# Side-chain replacements in a nanobody against a bacterial methyltransferase DNA-binding domain

The target was a bacterial methylated-DNA-[protein]-cysteine S-methyltransferase DNA binding domain-containing protein, possibly just one domain of it: MSTSFFQRVKHIIKRIPKGKVATYGQIAELAGNHRAARQVAWILHSSSEKQSLPWHRVVNSQGEISLKPNHGYEVQKALLKKESIELDEDGHIDLNQYLWKPSMSKWHTEL

The starting binder was a 125-residue nanobody (VHH): DVQLVESGGGLVQAGGSLRLSCAASGFTFSDHIMYWGRQAPGKGREWVSGIDGPGTVAAYASSVKGRFTISRDNAKNTLYLQMNNLKPEDTALYYCAKNKYGLGLKGDPDDDYYWGQGTQVTVSS

Predicted complex (target, then binder):
């Protein structure tokens, strides 16, 4: 039984470990379409189930929060801080330290 | 239709306290980050505080941190702002708000708030 890209994206996001982050592009690639980072963002942005997902663990390729100030940036920063993930003075998360590194072959088998 | 209805404002002396409420309907309240904002006479809107959907974290503007507390009751679809040690500069129309969608992504042109009519808070010296 095949699963939709939407369902694969949600499954991957649910599995991002506490204390780690993933990028929109990374999730798109794991879900089977490396060119679909904007669609991943759209799924999180528009999904009625998004508050049950650890959406706060998803950042852009520069390790930055993609939410606008006063439109969720501050809340995401607080959620990350609760998991001991701090932004540096330039607003970046150290992806060398915090990027989740799942096996690609494992995810294709499970999806 | 999204509706946000604020209440609990009034006239209070400096050093006093008020508790604002915001009744929400027309959306799944627990799924959305909620905000309080305010607008003083002759000034632009100012963000005051935000809280995540489950109510596990809150963030505050520096001008109110330590004095104001945001909270929510998801069973009652209600957002709260407890305001302590009020100052004359806190005088404003206070409104609750949500993003048009659940998250306010950069580069998305549809990122405006929905907000209520507001409730007036007036702090006398």

Residues are numbered sequentially along each chain, with no antibody numbering scheme. All structures and outcomes came from comparing computed complexes, and none was measured.

The site centered on the target loop from Ser66 to Gly72. It was flanked by target helices presenting His45 and Trp55, and by another carrying Glu74, Val75, Ala78, Leu79 and Lys82. The binder's CDR3 ran along the loop and His45, CDR2 lay against the Glu74 to Lys82 helix, and CDR1 reached from target Gln51 to His71. Each trial was made from, and compared with, the best design so far, called the reference.

1. K106Q replaced a CDR3 lysine that lay against target Ser66 and Lys68 and shared a main-chain hydrogen bond with Ser66. The replacement was predicted to be neutral and was not kept. Gln106 preserved the hydrogen bond and the Lys68 contact, while some contacts shifted elsewhere. Because the bond used only backbone atoms, it probably had little need of the lysine's charge.

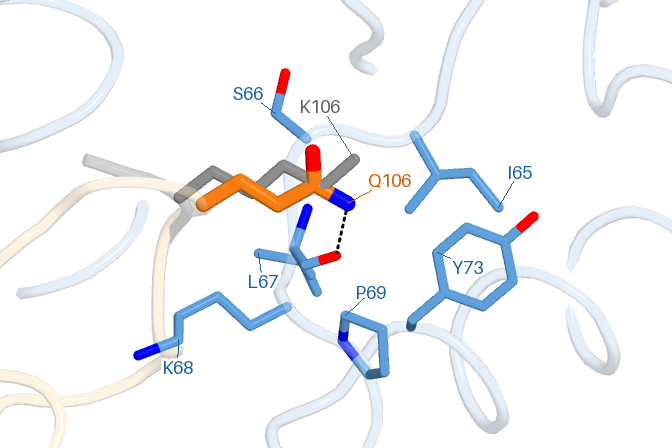
K106Q is shown near target Ser66, Leu67 and Lys68, with the old side chain gray, the new one orange and target residues blue. Dashes in these pictures mark polar contacts in a single prediction; only those that persist from model to model count as bonds in the text.

2. Y35D put aspartate in place of a CDR1 tyrosine that rested on target His71 and hydrogen-bonded to the backbone of His71 and Gly72. The variant was a far poorer predicted binder and was discarded. It could not be placed reliably on the target. Aspartate probably fell short of the loop, and it offered a charge where there had been a ring and a hydrogen-bond donor.

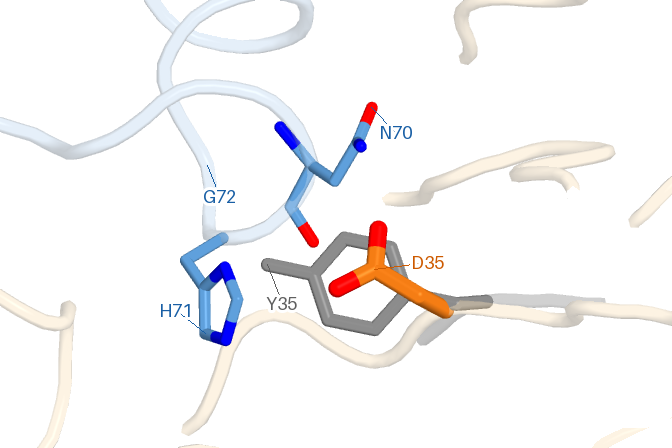
Y35D is shown with target Asn70, His71 and Gly72.

3. Y35G removed the same side chain from its place beside target His71 and Gly72. Predicted affinity was far lower, and the reference stood. Again no dependable binding arrangement emerged. Since glycine added no charge, the simplest explanation for both results was the loss of the tyrosine's packing and hydrogen bonds.

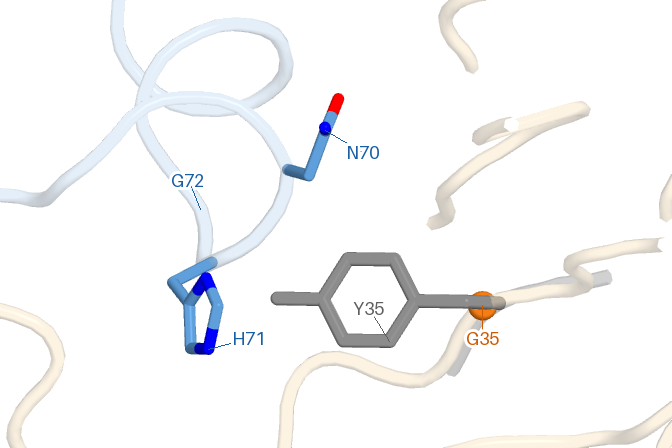
Y35G is shown beside target Asn70, His71 and Gly72.

4. D112E lengthened an acidic CDR3 side chain that only grazed target His71. The variant came out level in the prediction and was not adopted. Glu112 had no consistent partner on the target, and binder Asp31 lost its backbone hydrogen bond to target Gln51. Position 112 seemed too peripheral for an extra methylene to matter.

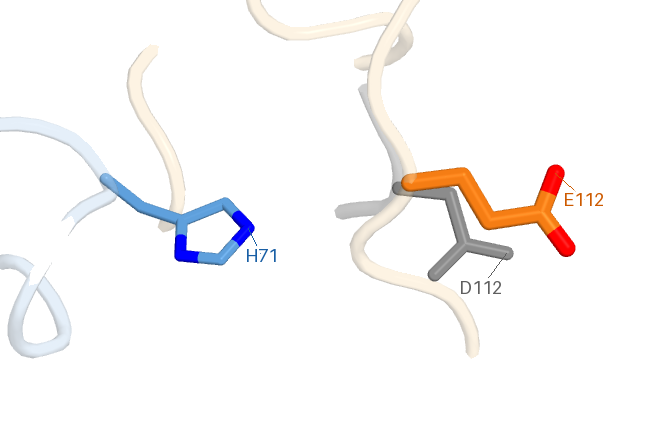
D112E is shown with target His71.

5. S30T added a methyl group to a CDR1 serine in marginal contact with target Gln51. Predicted binding was essentially unchanged, so serine stayed. Thr30 hydrogen-bonded to Gln51, but binder Asp31 gave up its own contacts with that residue and touched target Ser48 instead. The gain and the losses may have canceled.

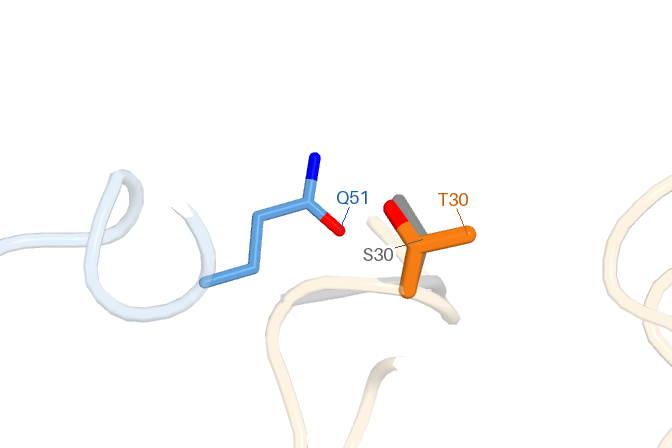
S30T is shown with target Gln51.

6. D52L exchanged a CDR2 aspartate, which sat against target Leu79, for leucine. This was predicted to be strongly deleterious and was dropped. The modelled complex was too uncertain to supply new contacts. Although a nonpolar residue might seem a natural partner for Leu79, leucine may have been too bulky, or the aspartate may have helped to shape CDR2.

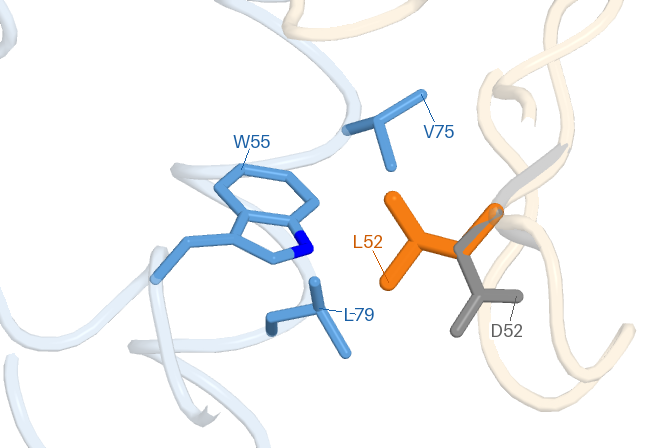
D52L is laid onto the reference pose, with target Trp55, Val75 and Leu79.

7. V57M changed the CDR2 valine nestled against target Ala78, Leu79 and Lys82. The variant came out far behind in the prediction, and valine was retained. No trustworthy pose was found. A compact, branched side chain presumably fitted this helix face in a way that the longer, flexible methionine could not.

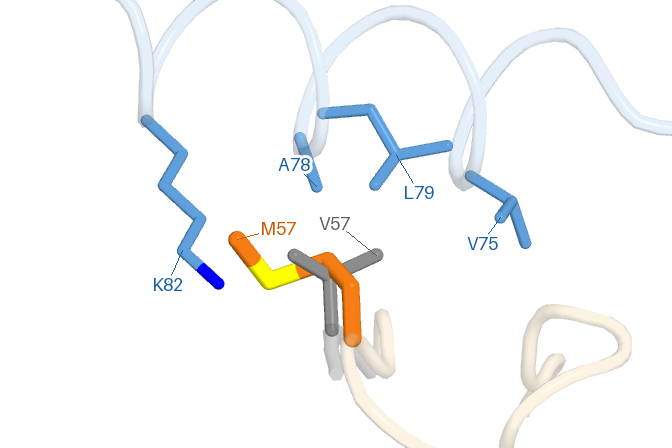
V57M is shown with target Val75, Ala78, Leu79 and Lys82.

8. G104A added a methyl group to a CDR3 glycine that made main-chain hydrogen bonds with target Lys68 and His71. It was predicted to strengthen binding, and the variant became the reference. Ala104 kept the bond to Lys68 and traded the other for packing against His71. New hydrogen bonds joined binder Leu103, Lys106 and Asp108 to target His45, Ile65 and Lys68, respectively, while the one from binder Asp31 to target Gln51 disappeared. Alanine allows fewer backbone conformations than glycine, so it may have settled CDR3 into a shape matching the target loop.

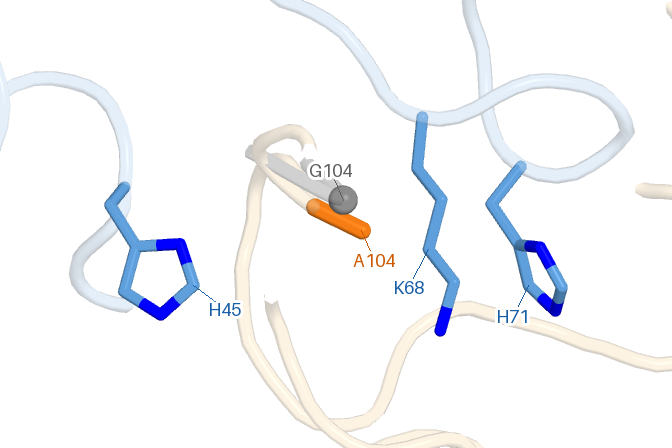
G104A is shown with target His45, Lys68 and His71.

9. A58L enlarged a CDR2 alanine that scarcely reached target Ala78. The replacement was predicted to weaken binding greatly and was not kept. Leu58 made no persistent contact with the target, so the contacts did not explain the result. A disturbance within the nanobody itself was one possibility.

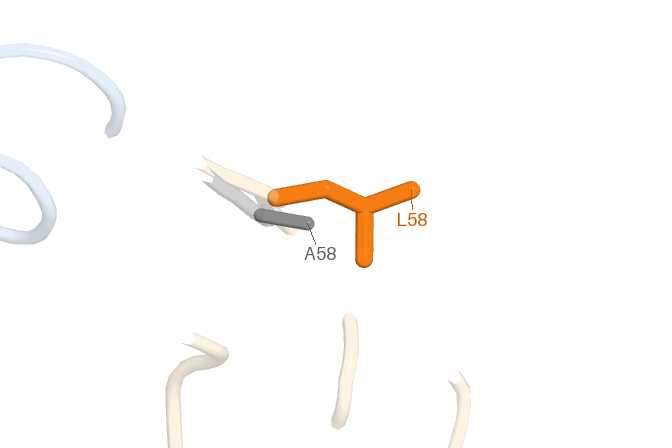
A58L is shown with no target residue close enough to be drawn.

10. V57Y put an aromatic ring in place of the valine that met target Ala78, Leu79 and Lys82. The result was a much poorer predicted binder, leaving the reference unchanged. Its position on the target was unresolved. Methionine and tyrosine differ chemically but both exceed valine in size, which suggested that space here was limited.

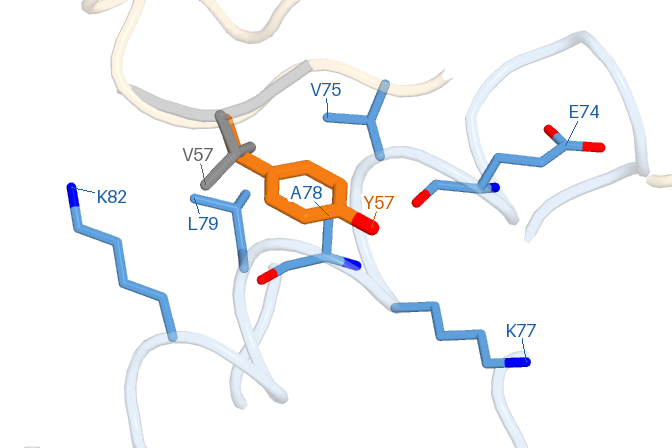
V57Y is laid onto the reference pose, near target Val75, Ala78, Leu79 and Lys82.

11. Y101N replaced a CDR3 tyrosine that, in the current reference, only brushed target His45 and Ser46. Predicted affinity was higher, and Asn101 was carried forward with Ala104. The asparagine remained in faint contact with His45, and no new interaction accounted for the gain. A small polar residue may simply have been easier to accommodate than a large ring with little to rest on.

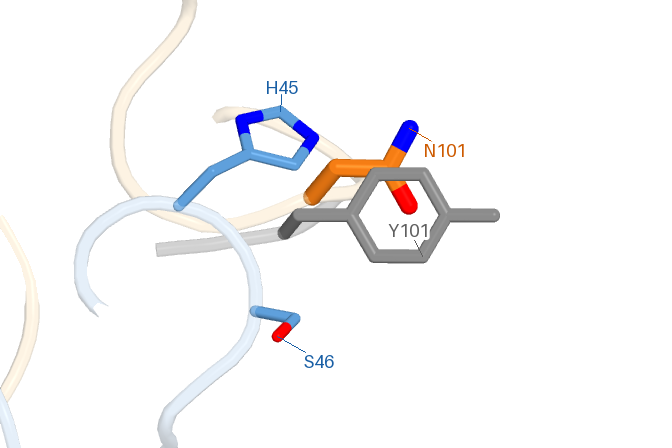
Y101N is shown with target His45 and Ser46.

12. N101L swapped that asparagine, at the fringe of target His45, for a nonpolar side chain. The variant came out behind in the prediction, so asparagine stayed. Leu101 did pack against His45, but the closer contact brought no net benefit. Taken with the tyrosine result, this suggested that the position suited a small polar group better than a larger, more hydrophobic one.

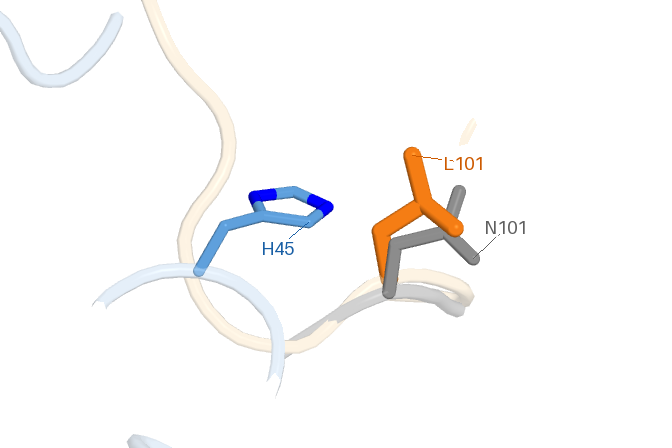
N101L is shown with target His45.

13. D52S shortened the CDR2 aspartate next to target Leu79 and removed its charge. It was predicted to be deleterious and was set aside. Ser52 lost the Leu79 contact and only skimmed target Val75. With both leucine and serine behind it, aspartate appeared to offer a useful combination of size and polarity, though the role of its charge was not isolated.

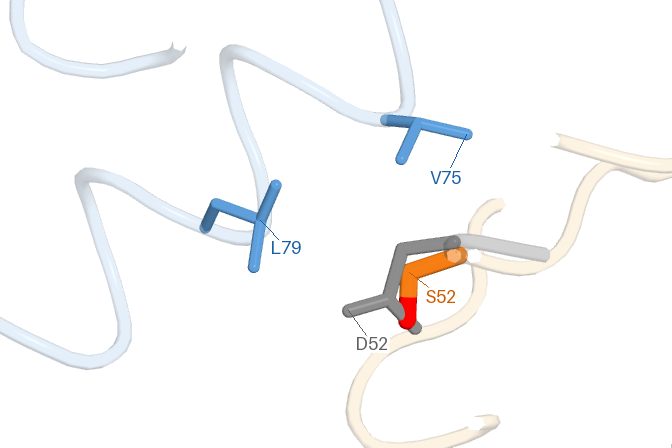
D52S is shown with target Val75 and Leu79.

14. A59N introduced an amide at the CDR2 alanine lying against target Glu74. Predicted affinity was much lower, and alanine was retained. The prediction gave no reliable placement for this variant. CDR2 probably approached the target helix too closely here to admit the larger side chain.

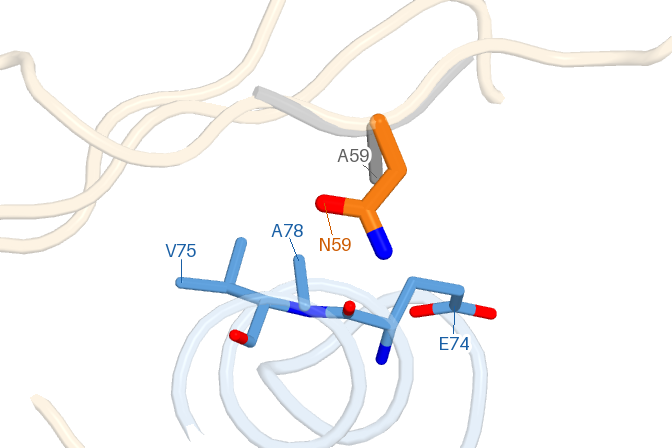
A59N is laid onto the reference pose, with target Glu74, Val75 and Ala78.

15. L105I moved the branch point of a CDR3 leucine that contacted target His45 and Ser66. The replacement was predicted to be neutral, and the reference kept leucine. Ile105 held both contacts and also reached target Ala41. This spot seemed to accept either shape of a medium-sized aliphatic side chain.

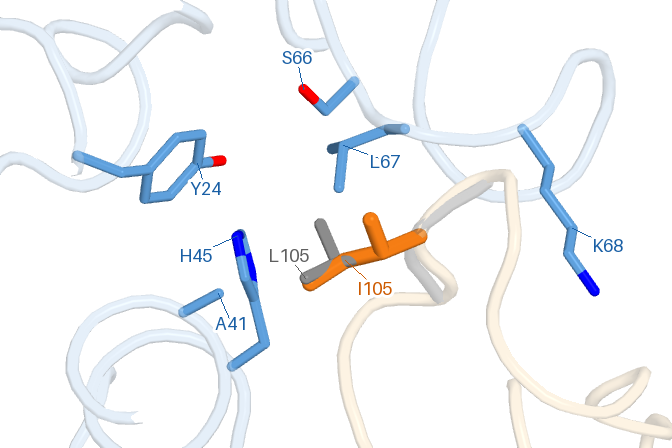
L105I is shown among target residues including Ala41, His45 and Ser66.

16. D31T replaced a CDR1 aspartate that leaned on target Gln51. The variant was a better predicted binder and became the reference. Thr31 hydrogen-bonded to the backbone of target Glu49. That glutamate also gained packing from binder His32 and Leu103 and a hydrogen bond from the backbone of binder Ile33, although Leu103 lost touch with target Leu67. Removing a negative charge may have let CDR1 close around Glu49, with the threonine hydroxyl supplying a suitable hydrogen-bonding group.

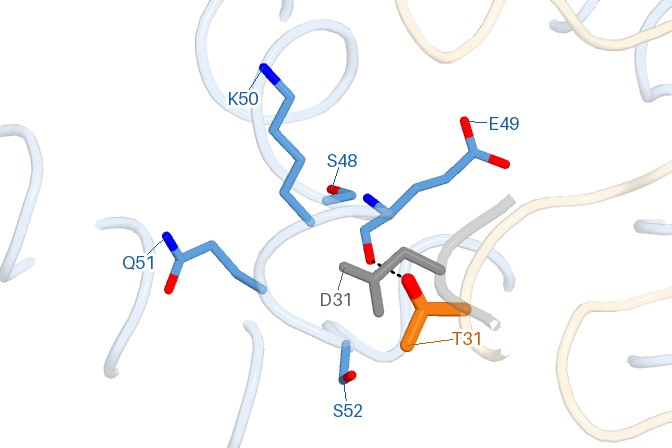
D31T is shown with target Ser48, Glu49, Lys50, Gln51 and Ser52.

17. N99D converted to an acid the CDR3 asparagine that lay against target His71 and hydrogen-bonded to its backbone. This was predicted to weaken binding and was not kept. Asp99 still touched His71 but bonded to its side chain instead, and binder Tyr35 also lost its bond to the His71 backbone. The likely cause was that a carboxylate cannot donate a hydrogen bond to a backbone carbonyl as an amide can.

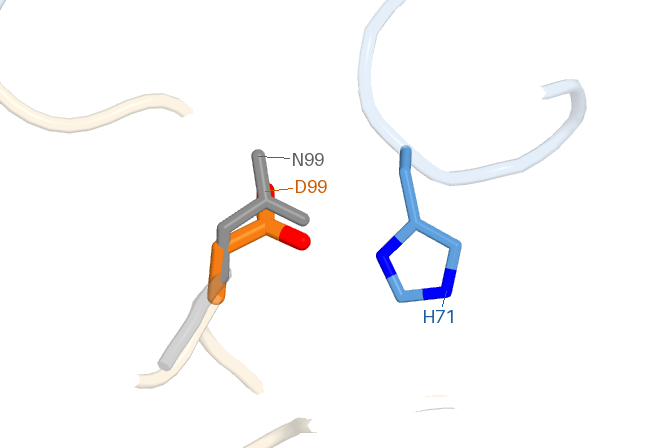
N99D is shown with target His71.

The best design overall combined G104A, Y101N and D31T. It came out far ahead of the starting nanobody in the prediction, and its interface was modelled with confidence.

Its sequence was: DVQLVESGGGLVQAGGSLRLSCAASGFTFSTHIMYWGRQAPGKGREWVSGIDGPGTVAAYASSVKGRFTISRDNAKNTLYLQMNNLKPEDTALYYCAKNKNGLALKGDPDDDYYWGQGTQVTVSS

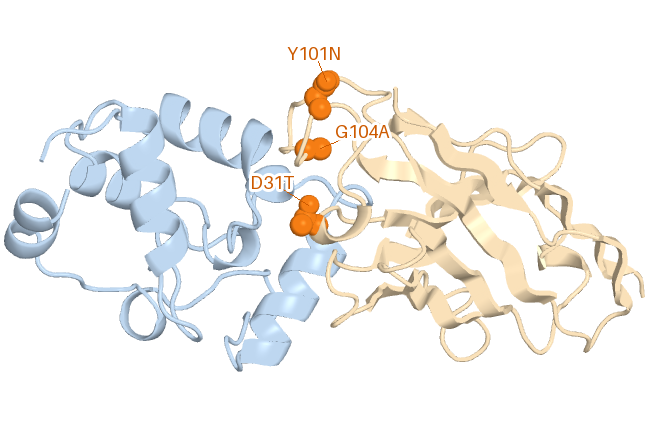
The whole final complex is shown with the target pale blue, the binder pale orange and the side chains changed by D31T, Y101N and G104A as orange spheres.

The predictions favored a binder that engaged the backbone of the target's Ser66 to Gly72 loop and surrounded His71. On the binder, that meant tyrosine at 35, a neutral amide at 99 and alanine rather than glycine at 104, supported by main-chain hydrogen bonds along CDR3. Beside target Glu49, threonine was preferred to aspartate at binder position 31, and near target His45, asparagine was preferred to tyrosine or leucine at 101. Binder Ile33 and Leu103 covered target Trp55, while binder Trp47 and Tyr113 met target Asn70, but these residues were never varied, so their importance was inferred from contacts alone.

Against the target's Glu74 to Lys82 helix, the predictions favored a compact CDR2 with Asp52, Val57, Ala58 and Ala59. Conservative replacements at binder positions 30, 105, 106 and 112 made little predicted difference. The changes to avoid were above all adding bulk to CDR2 or removing Tyr35, followed by trimming Asp52 to serine, placing an acid at 99 or making 101 hydrophobic.